# Binder variants against a *Mucilaginibacter* acyltransferase domain protein

The target is a phospholipid/glycerol acyltransferase domain-containing protein from *Mucilaginibacter*.

Target sequence: MLYPKNNALMKWVFDTYVKRLVGKTFHEFLYNEVGVDSNKSVLLVANHFSFWDGLILYILNMKLLHKKFHVMILEDTAKREGMLRYAGAFSVSKNSRDVLESLNYAAEILNQPGNLLLMFPQGKLYSNFVSRVTFEQGLLKVMQKAEGKFQLLFAATFIQYFKHKKPSVTVYLKADDKGRGYQTIDELQSAYQQHYDAAKLQQTEIDIK

Starting binder: SMSDIKLPKEEIYEHFIKELRKLGRDSLEKLLKIAERYKKNYEDMGFEDSVSYQLYQVLVKAIKQVLKEQ

Computed backbone of the complex, before any changes:
Amino acid sequence: MLYPKNNALMKWVFDTYVKRLVGKTFHEFLYNEVGVDSNKSVLLVANHFSFWDGLILYILNMKLLHKKFHVMILEDTAKREGMLRYAGAFSVSKNSRDVLESLNYAAEILNQPGNLLLMFPQGKLYSNFVSRVTFEQGLLKVMQKAEGKFQLLFAATFIQYFKHKKPSVTVYLKADDKGRGYQTIDELQSAYQQHYDAAKLQQTEIDIK
Amino acid sequence: SMSDIKLPKEEIYEHFIKELRKLGRDSLEKLLKIAERYKKNYEDMGFEDSVSYQLYQVLVKAIKQVLKEQ
């Protein structure tokens, strides 16, 4: 398992790079506000459909959530894109021992109020627009392992060009009230799906003039 | 794929030049040693198609330019 690297200079390099890259790539970066509890960590649950997903939410954290960012990524990605580890990325592989170690580490992140953990419950890339957002078991396992003073936030992210040469990104955030109350992955998936479907509908109502 | 993404290298370079000018010479020299080591390691591992490598290339060039100006 690969852990985050702690180096202030390399984090500065990554932050400088990502702010410029995201700023040049997107015509607009839109999001709604949510209340953030200063006494809890944040578990951020998001759809996964592009290269940009983690970078968008990293920037959102800098703009709105102001927590110490962590994200679980595939081990091969962590090896090839080592800069991500300075931004709080840690690895998971398909090895059952490494999966358990990674889930335990993710739960420990949630035990620290200053932390944010980003998870993509789909487990791989899908279309930005799906009828069902599939959930793998890992997310629920992390939530059950955490001794749990975390705030659960749902993010539904959409990227569209509309009439512009550059795409725009919209992030729809919802603070979830049940947090620790989910007993099954299907309950958790259904709660996220409700938010995703509402966000997708709102995305289709954006006026394109 | 990730390897097909073209960084806006000139834009990132100019942005780094602006930010690196705020640093003293000792910090710039330390950064250069770090950035050159990472660039070399990625060449040795065959990760020259990574986004991280593209960033290390731009960073090395920008630091060298700012050091020349001092």
């Amino acid at each position: 398992m690969l852990y985050p690297k702690n180096n202030a200079l390399m984090k500065w390099v990554f932050d400088t790079y990502v702010k410029r890259l995201v700023g040049k790539t997107f015509h607009e970066f839109l999001y709604n506000e949510v209340g953030v509890d200063s006494n809890k960590s944040v578990l951020l649950v998001a759809n996964h459909f592009s290269f940009w997903d983690g970078l968008i939410l990293y920037i959102l954290n800098m703009k709105l959530l102001h927590k110490k960012f962590h994200v679980m990524i595939l081990e091969d990605t962590a090896k090839r894109e080592g800069m991500l580890r300075y931004a709080g990325a840690f690895s998971v592989s398909k090895n059952s021992r490494d999966v358990l170690e990674s889930l335990n580490y993710a739960a420990e992140i949630l035990n620290q109020p200053g932390n944010l953990l980003l998870m993509f419950p789909q487990g791989k890339l899908y279309s930005n627009f799906v009828s069902r957002v599939t959930f793998e078991q890992g997310l629920l396992k992390v939530m059950q392992k955490a001794e749990g003073k975390f705030q659960l936030l749902f993010a539904a992210t959409f990227i569209q060009y509309f009439k512009h040469k550059k795409p725009s990104v919209t992030v729809y955030l919802k603070a979830d009230d049940k947090g620790r109350g989910y007993q099954t992955i299907d309950e958790l998936q259904s709660a996220y799906q409700q938010h995703y479907d509402a966000a997708k509908l709102q995305q289709t109502e954006i006026d394109i003039k | 794929s990730m390897s097909d993404i073209k960084l806006p290298k000139e834009e990132i370079y100019e942005h780094f030049i602006k930010e690196l000018r705020k640093l003293g010479r000792d910090s710039l020299e330390k950064l250069l040693k770090i950035a050159e080591r990472y660039k070399k390691n990625y060449e040795d591992m065959g990760f020259e198609d990574s986004v991280s490598y593209q960033l290390y290339q731009v960073l090395v060039k920008a630091i060298k330019q700012v050091l020349k100006e001092q």

Every structure here is computed, and every verdict on binding comes from a predicted interface score, not a measurement.

## 1. S50Y

What does S50Y, in the loop before helix 3, do to the starting binder?

Result: It is predicted to diminish binding, so the starting design remains the parent, the best design so far. Binder S50 only grazes target R80 and E81, and with tyrosine the model cannot place the binder reliably. The ring may be too bulky for this spot.

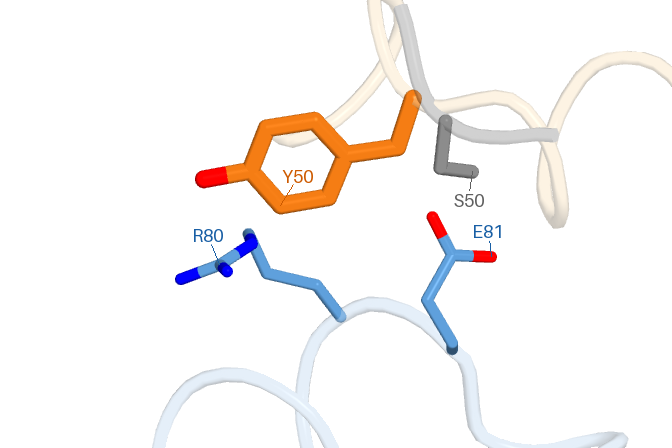
S50Y near target R80 and E81, with the old side chain gray, the new one orange and target residues blue. In every panel, a dashed line is a polar contact in that particular model; only those that persist from model to model count as bonds in the text.

## 2. H15E

How does the binder fare with H15E in helix 1?

Result: The modelled interface improves, and this variant becomes the parent. Binder H15 rests against target R20, whereas E15 forms a salt bridge with that arginine and touches target T16. Pairing opposite charges plausibly helps in this setting, although contacts also shift elsewhere.

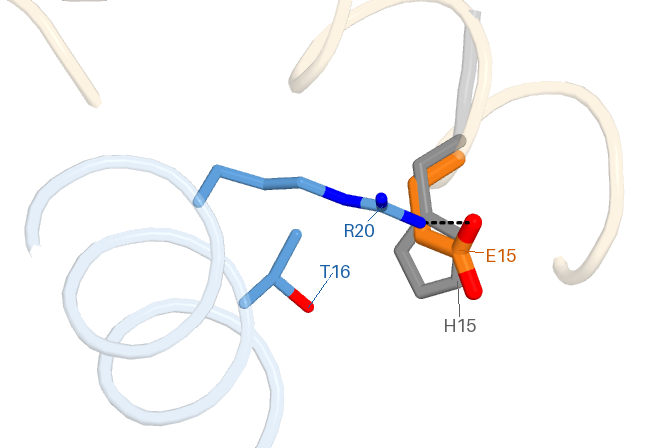
H15E with target T16 and R20, the old binder superimposed on the new pose.

## 3. V51A

What follows from V51A in binder helix 3?

Result: The variant is inferior by the score and is set aside. Alanine keeps the backbone hydrogen bond to target E81 but loses valine's contact with target Y17. A lone methyl group is probably too short to reach that ring.

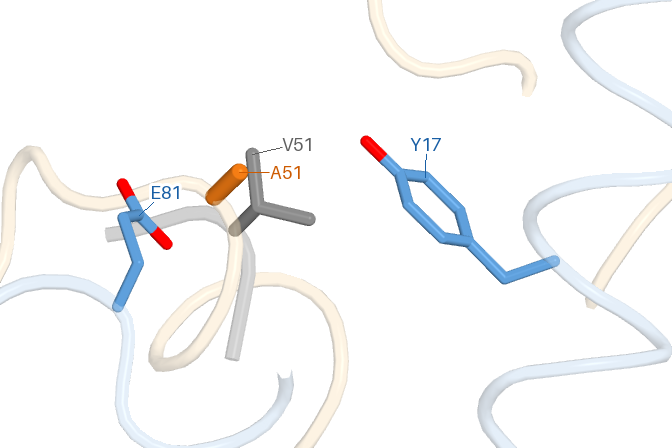
V51A beside target Y17 and E81.

## 4. F16K

How does F16K in binder helix 1 compare with the parent?

Result: It is far less likely to bind, by the model, and is dropped. Binder F16 lies against target W12, V13 and T16, while the lysine variant has no dependable bound arrangement. The likely cause is a charge replacing an aromatic ring on a mostly nonpolar patch.

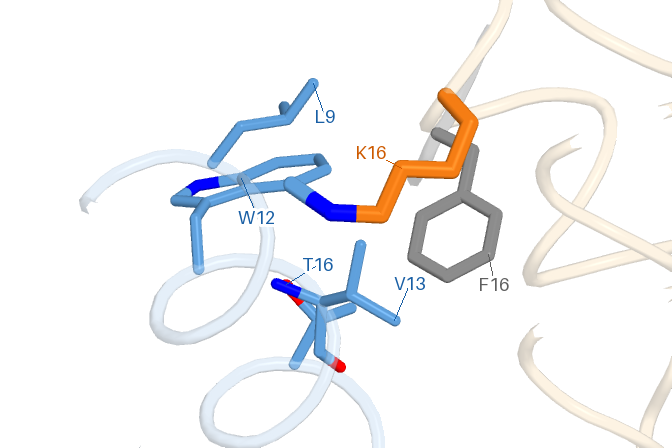
F16K with target L9, W12, V13 and T16.

## 5. Y38D and Y42H

What happens when binder helix 2 takes both Y38D and Y42H?

Result: The pair is predicted to boost binding greatly, and both replacements enter the parent. Binder Y38 touches target M10 and hydrogen-bonds to target Y86. D38 gives up the first contact, keeps the second and adds a salt bridge to target K5. Binder H42 retains tyrosine's hydrogen bond to the backbone of target G82 and adds one to that of target R80. Smaller polar groups seem to suit this region, but neither replacement can be credited alone.

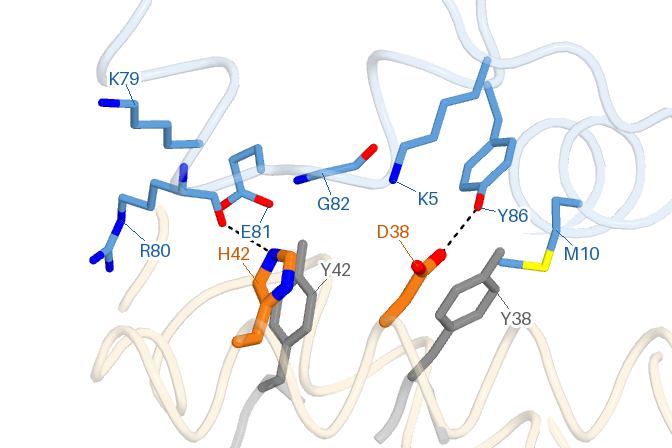
Y38D and Y42H among target K5, M10, R80, G82 and Y86.

## 6. L7V and H42Y

What is the effect of L7V in the binder's opening loop together with H42Y in helix 2?

Result: The modelled interface deteriorates sharply, and the parent stays. Binder V7 touches target Y17 as leucine does. Binder Y42 keeps histidine's hydrogen bonds and adds one to the backbone of target K79. However, the salt bridges from binder D38 to target K5 and from binder E15 to target R20 disappear, though binder E11 gains one to that arginine. The larger ring may displace its neighbours, but L7V could also contribute.

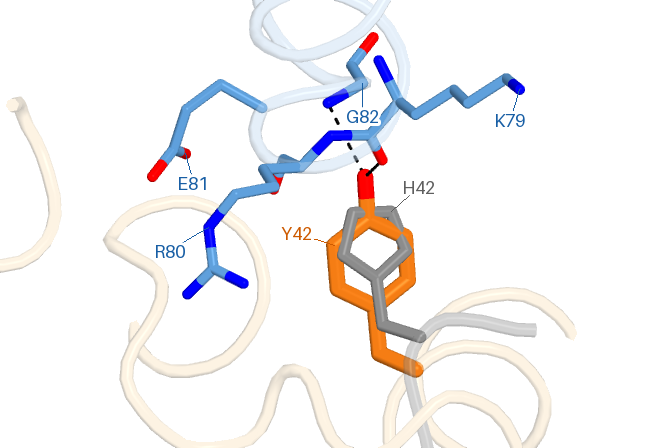
H42Y alongside target K79, R80, E81 and G82.

## 7. L23I and I34A

How does the binder respond to L23I, in the loop after helix 1, plus I34A in helix 2?

Result: Predicted binding is about the same, and neither is kept. Binder L23 leans on target L9 and binder I34 on target M10, while their replacements hardly reach these partners. Close packing at these two positions appears dispensable.

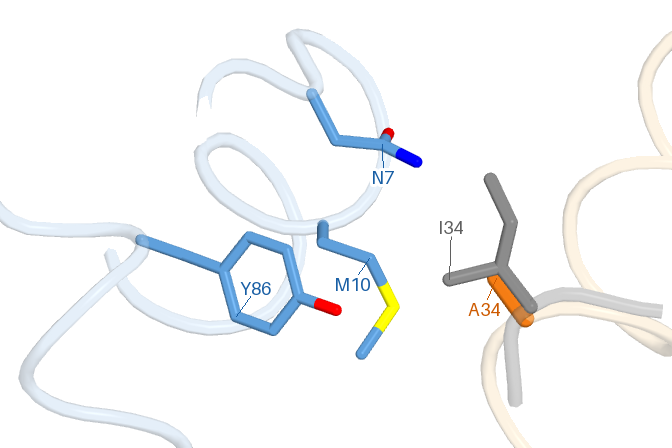
I34A near target N7, M10 and Y86.

## 8. L7F and F47Y

What comes of two replacements in binder loops, L7F and F47Y?

Result: The variant is level with the parent by the score and is not adopted. Binder F7 preserves leucine's contact with target Y17, and binder Y47 lies against target K79 and R80 as phenylalanine does. Either ring can presumably cover the hydrocarbon stems of those basic side chains.

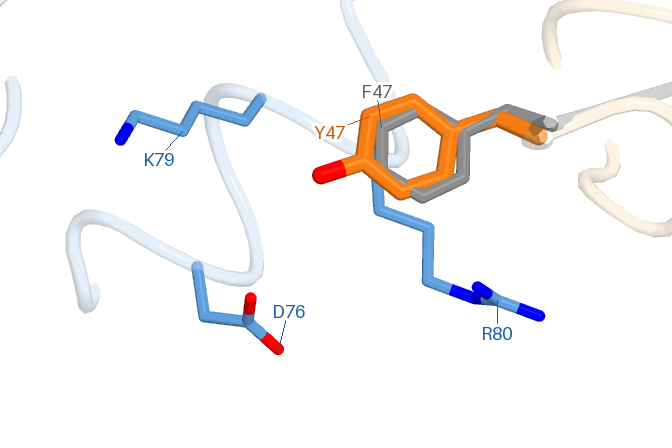
F47Y with target D76, K79 and R80.

## 9. I34K and Y56R

Where do I34K in helix 2 and Y56R in helix 3 leave the binder?

Result: They are predicted to diminish binding severely and are discarded. Binder I34 and Y56 both contact target M10, and neither replacement does. Binder K34 hydrogen-bonds to target Y86 instead, while binder R56 still touches target M83 but loses tyrosine's hydrogen bond to its backbone. Charged groups probably make poor partners for these methionines, although the two effects cannot be separated.

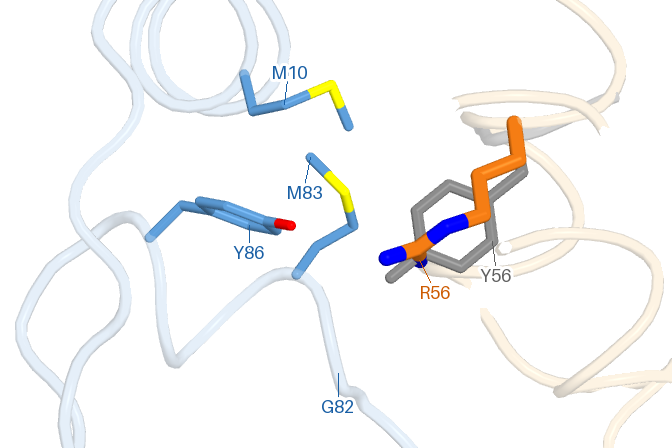
Y56R among target M10, G82, M83 and Y86.

## 10. S27D and I34V

What do S27D and I34V, both in binder helix 2, do together?

Result: The modelled interface holds roughly steady, and the parent is retained. Binder residue 27 only brushes target L9, whether serine or aspartate, and binder V34 maintains isoleucine's contact with target M10. The similar contacts fit the similar outcome.

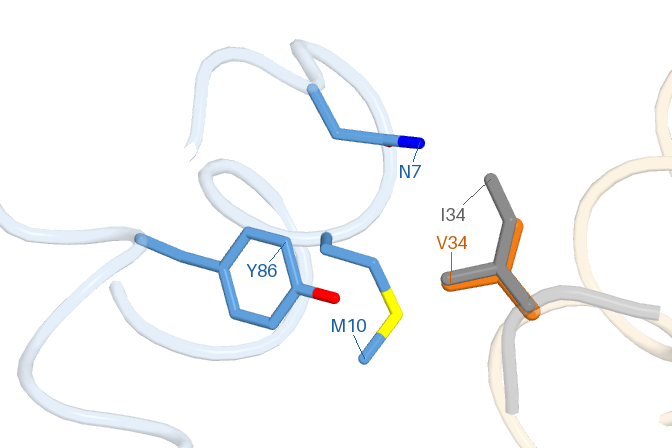
I34V beside target N7, M10 and Y86.

## 11. E15H

What happens when E15H returns histidine to binder helix 1?

Result: The variant is superior by the score and becomes the parent. Binder H15 gives up glutamate's salt bridge to target R20, but touches both that residue and target T16, and hydrogen-bonds to the latter's backbone. The opposite replacement is favored in variant 2, before Y38D and Y42H are present. The preference here therefore seems to depend on how the rest of the binder sits.

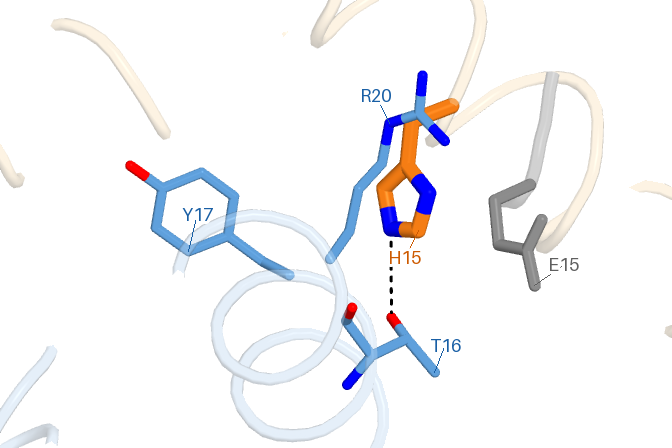
E15H with target T16, Y17 and R20.

## 12. S50Q

How does the binder fare with S50Q in the loop before helix 3?

Result: By the model it is much less likely to bind, so serine stays. Binder Q50 still contacts target R80 but lacks serine's hydrogen bond to its backbone, and binder D49 loses its salt bridge to the same arginine. Together with S50Y, this suggests that the loop needs a small residue here.

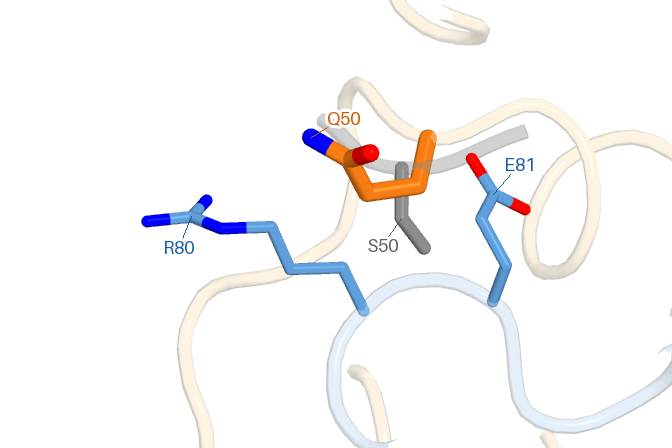
S50Q next to target R80 and E81.

## 13. I34V

What does I34V in binder helix 2 do on its own?

Result: Predicted binding hardly moves, and the parent keeps isoleucine. Both branched, nonpolar side chains meet target M10, so isoleucine's extra carbon appears to matter little.

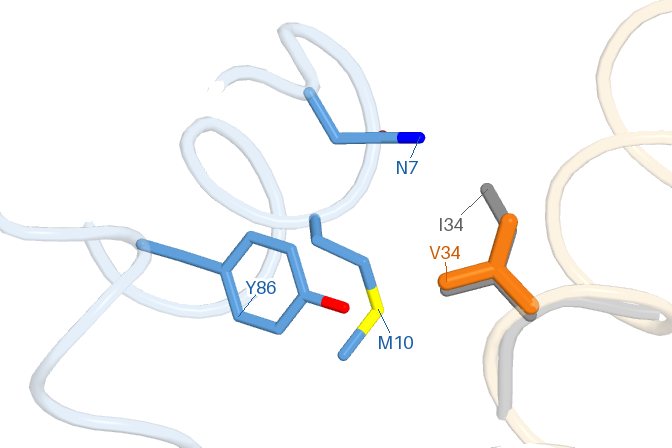
I34V with target N7, M10 and Y86.

## 14. Y56F

How does Y56F in binder helix 3 compare with the parent?

Result: The two are about equal by the score, and tyrosine stays. Binder F56 loses the hydrogen bond to the backbone of target M83, but still covers target M10 and M83 and also meets target G82 and Y86. The ring probably matters more than the hydroxyl, or the added packing compensates.

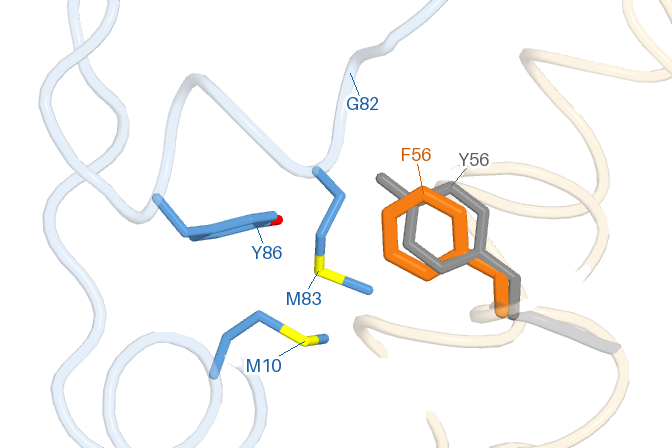
Y56F among target M10, G82, M83 and Y86.

## 15. H15F and I34V

What if H15F in binder helix 1 accompanies I34V in helix 2?

Result: The variant is about as likely to bind as the parent, by the model, and is not carried forward. Binder F15 keeps histidine's contact with target R20 but loses those with target T16, while binder V34 still touches target M10. Since I34V alone is neutral, phenylalanine also appears tolerated.

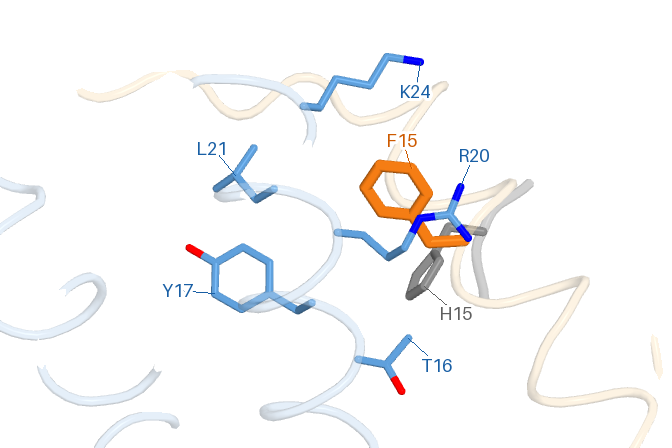
H15F near target T16, Y17, R20, L21 and K24.

## 16. E11F and L31F

What is the effect of E11F in binder helix 1 with L31F in helix 2?

Result: The modelled interface deteriorates, and both are dropped. Binder residue 11 trades a salt bridge with target K24 for packing against target R20. Binder L31 reaches target L9, M10 and V13, whereas F31 reaches only the first. The lost charge pair, a poorer fit of the rigid ring, or both could be responsible.

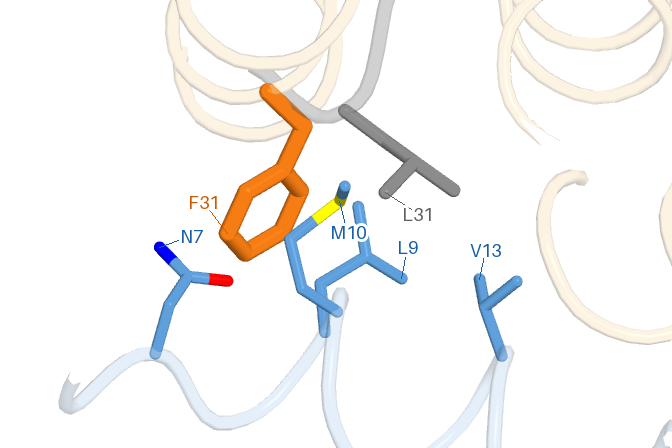
L31F with target N7, L9, M10 and V13.

## 17. K30H

How does the binder respond to K30H in helix 2?

Result: The replacement is predicted to diminish binding and is not kept. Binder K30 only skims target L9, and H30 is similarly peripheral to target N7 and L9. A distant contact between binder E19 and target T16 is lost, but the contacts offer no clear explanation.

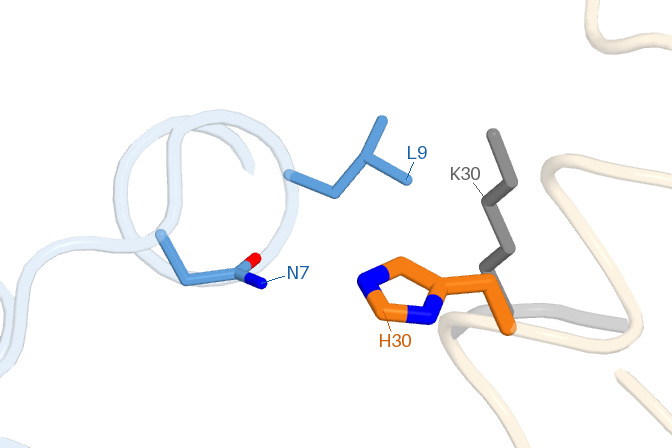
K30H near target N7 and L9.

## 18. I12A and L55V

What comes of I12A in binder helix 1 combined with L55V in helix 3?

Result: The pair is predicted to boost binding, and both are kept. Binder A12 largely withdraws from target Y17, which isoleucine contacts, while binder V55 retains leucine's contacts with target Y17 and M83. Binder I5 now reaches target W52, and binder L7 touches target R20 and hydrogen-bonds through its backbone to target Y17. Less bulk may let the opening loop settle closer, though neither replacement is tested alone.

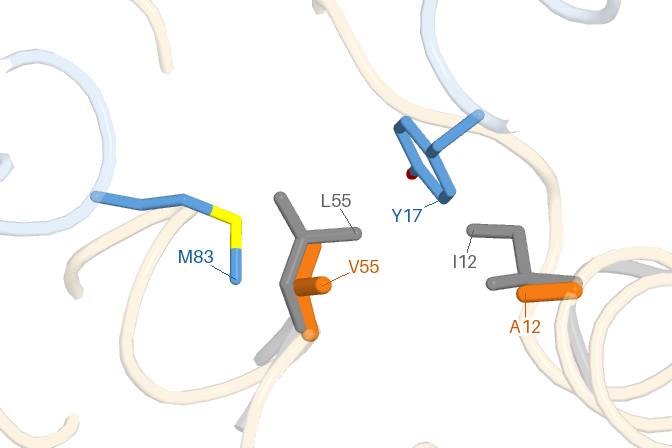
I12A and L55V beside target Y17 and M83.

## The resulting design

Variant 18 is the best overall, far superior to the start by the score. It carries I12A, Y38D, Y42H and L55V, with binder position 15 back at histidine.

Final binder: SMSDIKLPKEEAYEHFIKELRKLGRDSLEKLLKIAERDKKNHEDMGFEDSVSYQVYQVLVKAIKQVLKEQ

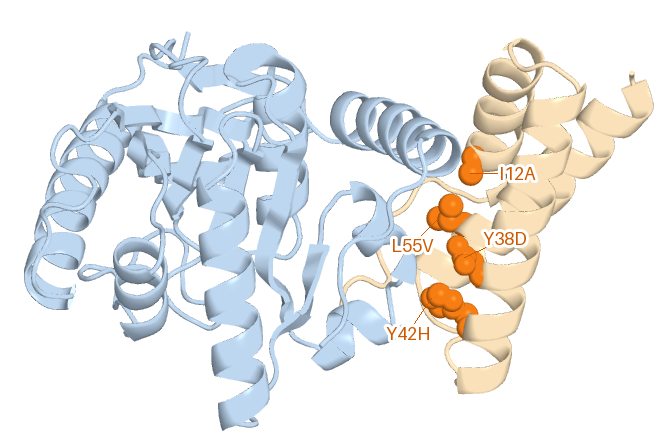
The whole final complex, with the target pale blue, the binder pale orange and side chains that differ from the start as orange spheres.

## What does this target want from a binder?

The predictions favor uncharged, mostly nonpolar cover for target L9, M10, V13, Y17 and M83, supplied by binder F16, L31, I34, V55, Y56 and L59. Binder position 56 accepts tyrosine or phenylalanine, and position 34 tolerates smaller nonpolar residues. Near target Y17, the compact binder pair A12 and V55 is preferred, although valine outranks alanine at binder position 51.

Around this core, the model favors matched polar partners: binder D38 with target K5 and Y86, together with binder H42 against the backbone of target R80 and G82. Acidic binder E11 pairs with target R20 and K24, and binder D49 with target R80. The target stretch from K79 to M83 is also met by a ring at binder position 47, small serines at 50 and 52, and the backbone of 51. Binder position 15 is adaptable, with a preference that depends on context.

The predictions argue against lysine at binder position 16, larger side chains at 50 and histidine at 30. They also disfavor three combinations: I34K with Y56R, E11F with L31F, and L7V with H42Y.